# Shaping a nanobody against an NlpC/P60 domain

A tryptophan on one of the target's strands offered a broad aromatic surface to the starting binder, a nanobody. The target was an NlpC/P60 domain-containing protein from Pseudoclavibacter endophyticus. All structures and binding effects here were computed, and none came from experiment.

Target: MMGGGAGWACDEFTQAVYAQAGISLPRGVSAQAAGGTQTSNPQVGDLVVFSGHIGIYAGGNMMWDNPGYASSYVGWQNVYRSMDVIPGGYYFVTYR

Starting nanobody: EVQLVESGGGLVQAGGSLRLSCVASGINISGALMAWYRQPPGNERDWVATIFIGHTGYADSVKGRFTVSRDNAKNTLYLQMNSLEPEDTATYYCWDFANNIWGQGTLVTVSS

Computed backbone of the complex, before any changes:
Amino acid sequence: MMGGGAGWACDEFTQAVYAQAGISLPRGVSAQAAGGTQTSNPQVGDLVVFSGHIGIYAGGNMMWDNPGYASSYVGWQNVYRSMDVIPGGYYFVTYR
Amino acid sequence: EVQLVESGGGLVQAGGSLRLSCVASGINISGALMAWYRQPPGNERDWVATIFIGHTGYADSVKGRFTVSRDNAKNTLYLQMNSLEPEDTATYYCWDFANNIWGQGTLVTVSS
């Protein structure tokens, strides 16, 4: 079994989005989180950080993320979802 | 140089409609992560709508009434605003994630 597990795919998705802004994010949820500044007032496009997972804040209670092999999420409709679907809480990090 | 220019704001009565435009130059907006924000008089800038590739999202206060879209041929982002309410009165800004750039804004005033 090879490959891009959930954690691998989630950080690669954020990496690809930030490359459009000229920002080279490292691989890894913790590394991406550590490279920015925590904020309680996020802007669309900021990172939303969970334990072992990361996504792109989309406004409101929503994010874009790649849930990886998780399961019941297939196709690209599953990229846009509520931040509440991941238990354990979350916080925001801005690179701007 | 990269520039965003909003237009289409004005005075409208409650229940009315407006379509805002945001013409981009110096960038190609196709598939880009872009958003509309608004700043009510004397308040902070609030998120209204987001578009990214084929995804759109809306603030709860505008869901069902506002529609964000883009015309790639015209390199233009739109916000269709229907069933306008006085609480929608604000300066509306378009924003581009990649360049972190805002337009100058266009004022929408909704009278009761």

Numbering runs sequentially along each chain, without an antibody scheme.

That tryptophan, W64, initially met the nanobody's L33 in CDR1 and T50, F52 and H55 in CDR2. In CDR3, the nanobody's F97 lay against target V17, Y18 and A21 on a helix, G45 on a strand and R96 on a loop. Every design was made from the best design so far and compared with it.

## T to I at position 50 and G to W at position 54

This design ranked far worse and had no reliable pose. The binder's T50 had hydrogen-bonded to the target's A58 backbone and touched W64, while G54 had no steady partner. Isoleucine cannot make that side-chain bond, and tryptophan may have strained CDR2.

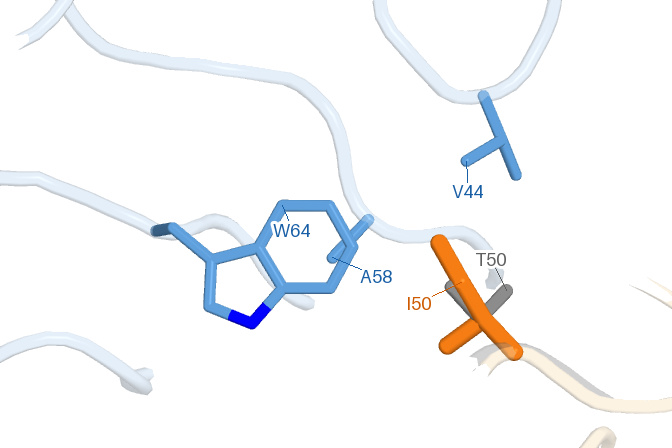
T to I at position 50, overlaid on the earlier pose near target A58 and W64, with the old side chain gray, the new one orange and the target blue. Dashes in these pictures mark polar contacts in a single prediction; some don't hold up in repeat predictions, and the text doesn't count them.

## L to H at position 33, T to S at position 50 and H to F at position 55

The predicted effect was strongly negative, leaving the pose uncertain. All three original side chains had touched target W64, with H55 also reaching Y80. Serine kept a hydroxyl, but that was not enough in this combination.

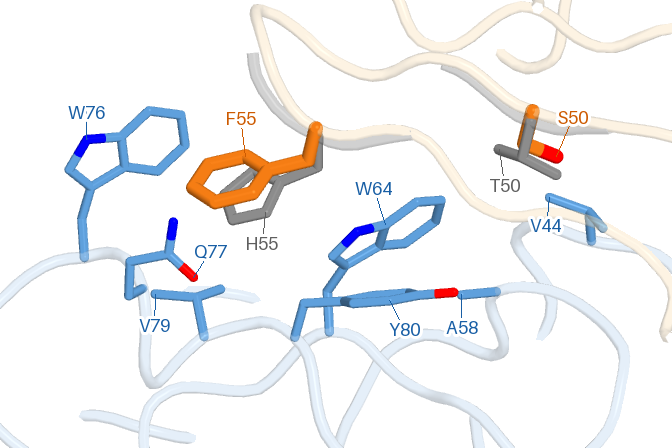
H to F at position 55 and T to S at position 50, overlaid on the earlier pose near target W64 and Y80.

## T to Y at position 50 and F to E at position 97

These changes ranked much worse, and no dependable pose emerged. Glutamate brought charge to the largely nonpolar patch at target V17, Y18 and A21, and tyrosine may have crowded target W64. Either could have been responsible.

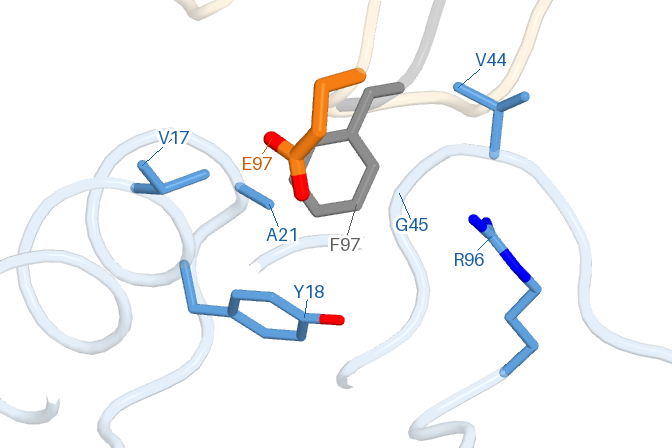
F to E at position 97, near target V17, Y18 and R96.

## H to W at position 55 and G to I at position 57

The predicted effect was sharply negative, with no settled pose. The binder's H55 had rested on target W64 and Y80, and G57 had grazed Y80. There may have been too little room for the larger side chains.

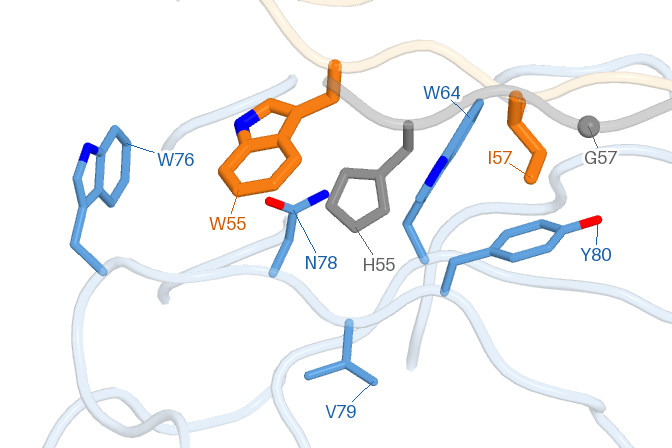
H to W at position 55 and G to I at position 57, near target W64 and Y80.

## L to A at position 33 and F to L at position 52

This pair ranked far worse and could not be placed reliably. Both original residues had touched target W64, and F52 also V17, so shrinking both probably left that hydrophobic surface poorly covered.

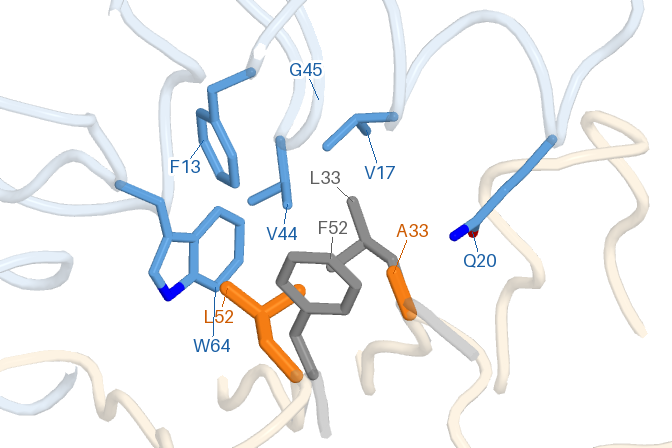
L to A at position 33 and F to L at position 52, overlaid on the earlier pose near target V17 and W64.

## L to F at position 33 and F to L at position 52

The predicted effect was positive, and both changes were kept. The binder's F33 now covered target V17 and W64, as F52 had, and its backbone hydrogen-bonded to Q20. Its L52 moved to target F13 and W76.

The pose shifted. Binder G31 gained a backbone hydrogen bond to target Q20, framework Y37 bonded to the target's A58 backbone, and framework W47 left target V44, G59 and G60 for Y80. Only position 33 differed from the previous design, suggesting that a large ring there suited the site far better than alanine.

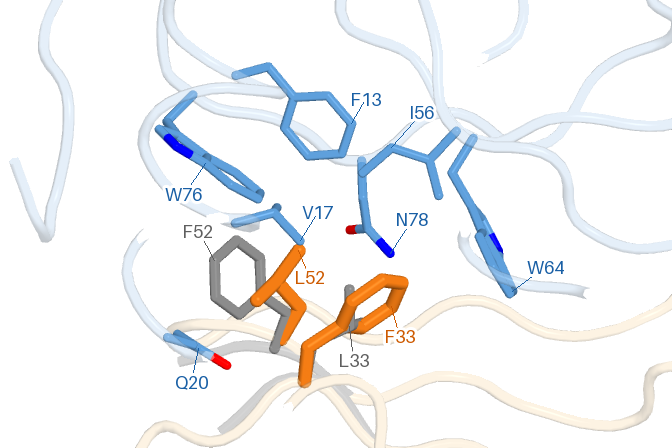
L to F at position 33 and F to L at position 52, near target V17, W64 and W76, with the old binder overlaid on the new pose.

## A to K at position 32 and I to R at position 53

This design ranked better and became the best design so far. Binder K32 lay against target Q20, which alanine had only brushed, while R53 lost isoleucine's faint contacts with target Q20 and W76. Lysine's reach may have helped, but neither change was tested alone.

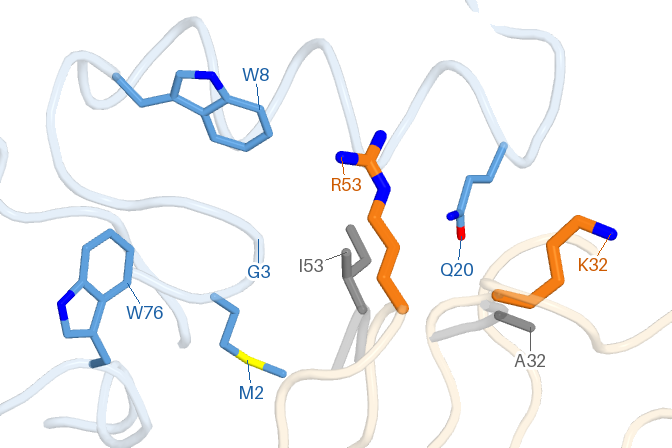
A to K at position 32 and I to R at position 53, near target Q20 and W76.

## N to S at position 99 and N to S at position 100

The predicted effect was neutral, so neither change was kept. Binder position 99 had no steady contact either way. At 100, a hydrogen bond to target Q43 and packing on R96 gave way to a hydrogen bond to R96, apparently an even trade. Binder A98 also gained contact with target A21.

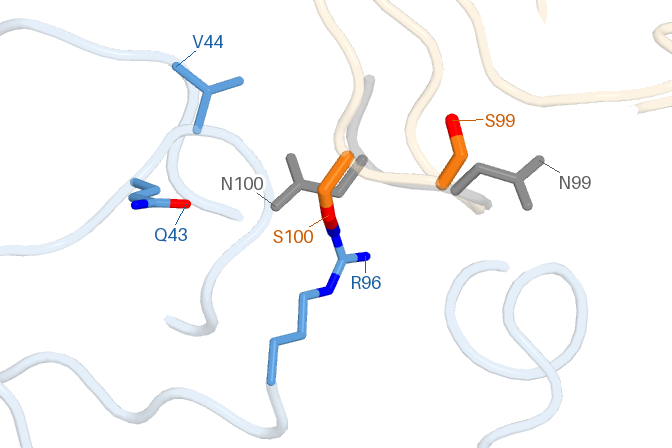
N to S at positions 99 and 100, near target Q43 and R96.

## L to R at position 52, H to P at position 55 and N to D at position 100

Together these ranked much worse. Binder R52 reached target W76, where leucine had by now only skimmed F13, V17 and Q20, and P55 added Q77 to histidine's W76 contact. Binder D100 traded the bond to target Q43 for a salt bridge with R96, but binder F97 lost its packing and backbone hydrogen bond to that arginine, possibly the greater cost.

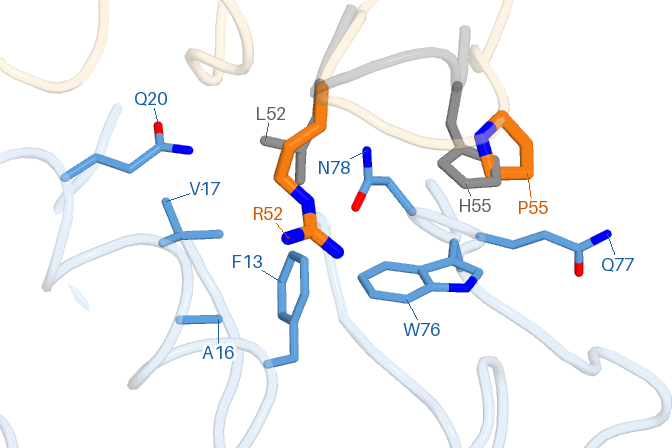
L to R at position 52 and H to P at position 55, near target W76 and Q77.

## R to M at position 53 and W to Y at position 95

The predicted effect was strongly negative. Binder position 53 had no steady partner before or after. In CDR3, W95 had spanned target V44, G45 and W64, whereas tyrosine kept only V44 and hydrogen-bonded to R96. Binder N100 lost its bond to target Q43. The smaller ring was the likelier cause.

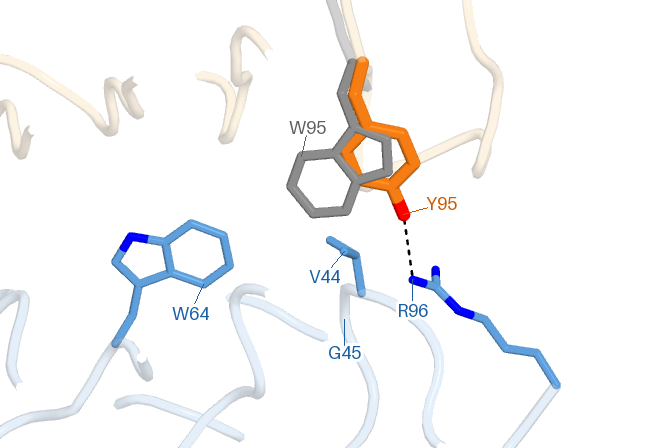
W to Y at position 95, near target V44, W64 and R96.

## W to I at position 95 and A to L at position 98

This design ranked far worse, with no trustworthy pose. Isoleucine probably could not span target V44 and W64, and leucine may have been too bulky where binder A98 had met target Q20.

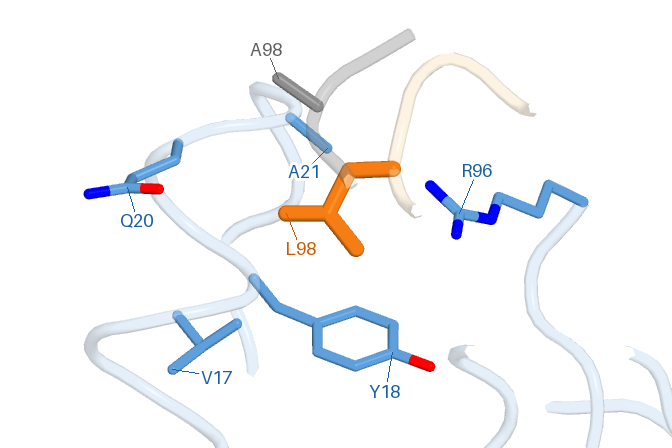
A to L at position 98, overlaid on the earlier pose near target Q20 and A21.

## G to D at position 54, H to N at position 55 and N to S at position 100

The predicted effect was positive, and all three changes were carried forward. Binder D54, like glycine, had no steady contact, and N55 only grazed target W76, Q77 and N78, where histidine had rested on W76. Binder S100 stayed against target R96 and hydrogen-bonded to it instead of Q43, while binder A98 left target Q20. These contacts did not explain the gain.

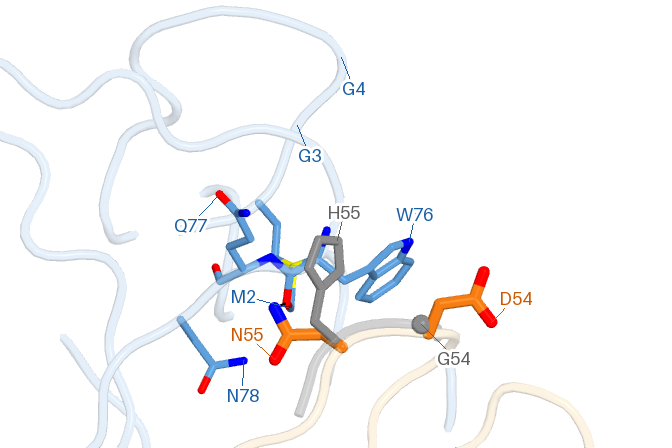
G to D at position 54 and H to N at position 55, near target W76, Q77 and N78.

## N to D at position 55 and F to Y at position 97

These changes ranked far worse. Binder D55 settled against target G4 and W76, while binder R53 lost a W76 contact it had acquired. Binder Y97 kept the hydrophobic patch and added target A21, but lost the packing and backbone bond to R96, which binder S100 also stopped packing against. The added hydroxyl may have disturbed that fit.

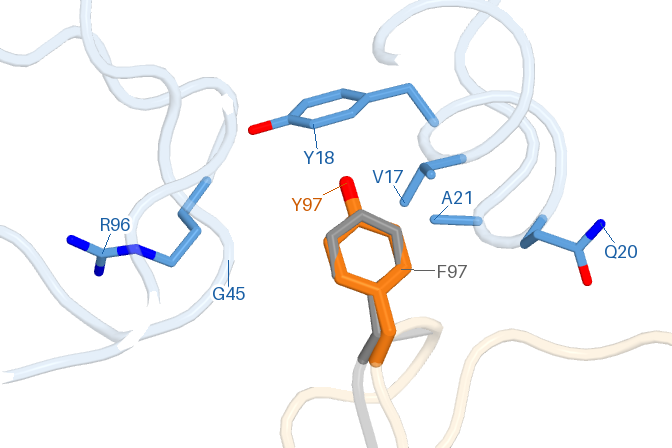
F to Y at position 97, near target Y18, A21 and R96.

## G to L at position 31 and R to K at position 53

This design ranked worse. Binder L31 kept glycine's backbone bond to target Q20, but K53 lost arginine's contact with target W76. Arginine's flat guanidinium group may have suited the indole better.

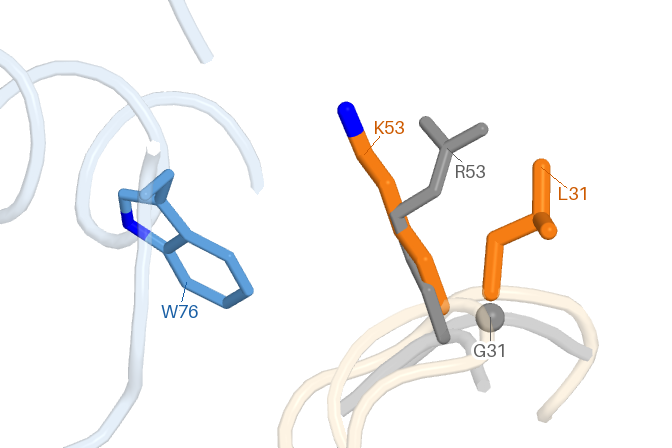
G to L at position 31 and R to K at position 53, with target W76.

## G to R at position 31, N to D at position 55 and F to P at position 97

The predicted effect was heavily negative, and the pose became uncertain. Proline removed the binder's ring from target V17 and Y18 and has no backbone NH to donate. The new charges, where binder G31 had bonded to target Q20 and N55 had brushed W76, may also have contributed.

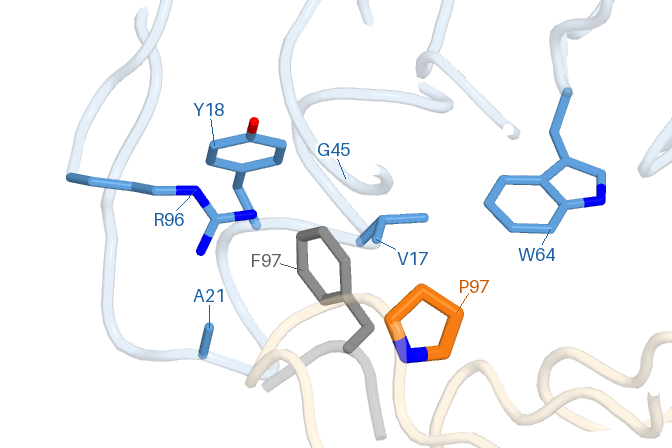
F to P at position 97, near target V17, Y18 and R96.

## G to K at position 31 and S to R at position 100

This pair ranked much worse. Binder K31 lost the backbone bond to target Q20. Binder R100 hydrogen-bonded to target Y18 and the G45 backbone and formed a salt bridge with D46. However, it placed positive charge beside target R96, serine's former partner, and binder F97 lost its hold on R96. Those costs apparently outweighed the new bonds.

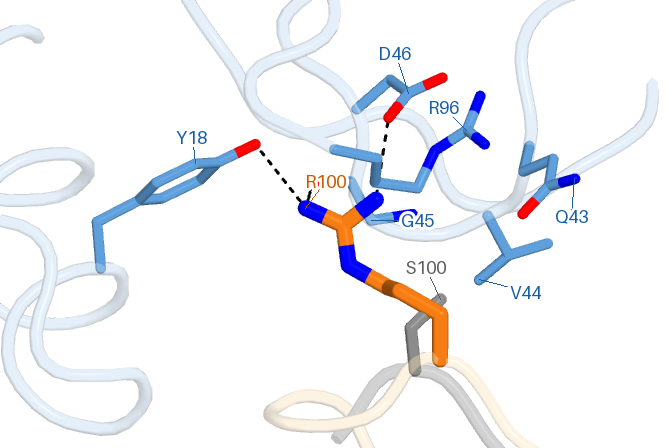
S to R at position 100, near target Y18, D46 and R96.

## K to P at position 32 and F to W at position 97

The predicted effect was strongly negative. Binder P32 lost lysine's contact with target Q20, and the backbone bonds from binder G31 and F33 to Q20 vanished. Binder W97 gained target A21 and a bond to the G45 backbone and kept its own backbone bond to R96, but no longer packed against V17 or R96. Proline may have distorted CDR1, or the larger ring may have shifted the fit.

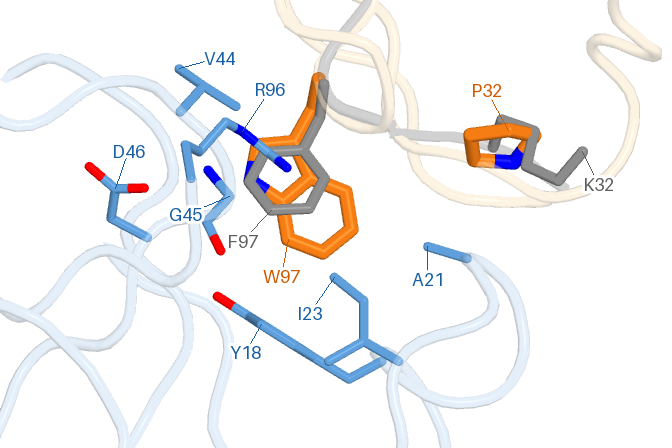
K to P at position 32 and F to W at position 97, near target G45 and R96, with the old binder overlaid on the new pose.

## F to R at position 33 and N to S at position 55

This design ranked far worse and gave no convincing pose. Binder N55 had only grazed the target's W76 loop, so the likelier cause was replacing F33 with a charged residue against hydrophobic target V17 and W64.

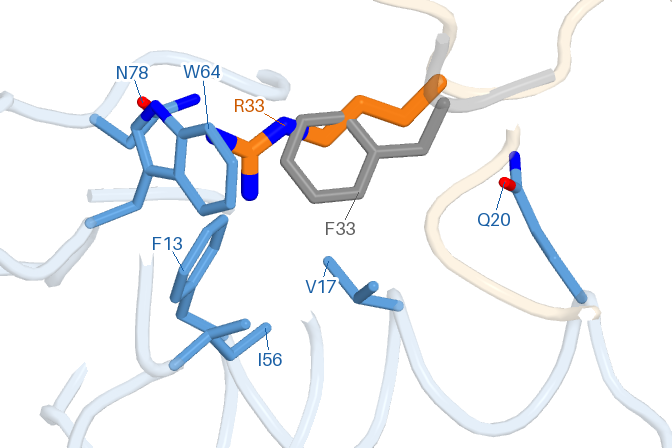
F to R at position 33, overlaid on the earlier pose near target V17 and W64.

## The final design and the target's preferences

The best design overall carried K32, F33, L52, R53, D54, N55 and S100. It ranked far better than the start, and its interface was predicted with confidence.

Final nanobody: EVQLVESGGGLVQAGGSLRLSCVASGINISGKFMAWYRQPPGNERDWVATILRDNTGYADSVKGRFTVSRDNAKNTLYLQMNSLEPEDTATYYCWDFANSIWGQGTLVTVSS

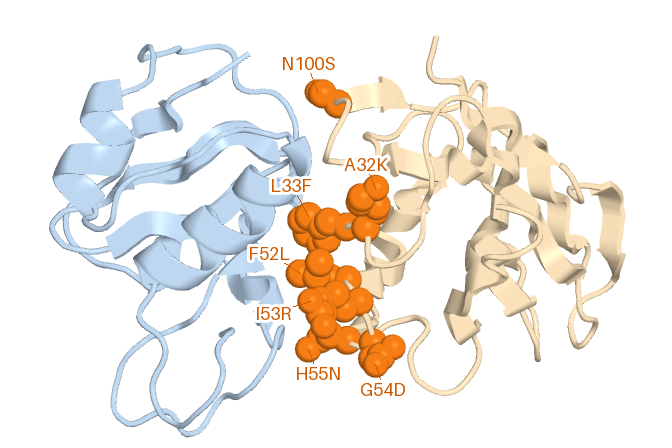
The final complex, with the target pale blue, the binder pale orange and side chains that differ from the start as orange spheres.

The predictions favored aromatic cover for the target's hydrophobic surface: binder F33 on V17 and W64, W95 across V44, G45 and W64, and F97 against V17, Y18 and R96. The binder's framework Y37, W47 and W102 extended that cover over target V44, W64 and Y80.

At the edges, the favored design used binder G31, K32 and the F33 backbone to hold target Q20, L52 and R53 to meet target W76, and a small, polar S100 beside target R96.

Because changes came in groups, individual causes remained inferences. The predictions argued against small or charged residues at binder position 33, smaller ones at 95, proline at 32, and replacing G31, T50 or F97. They also disfavored new salt bridges from position 100 that came at the expense of the binder's F97 contact with target R96.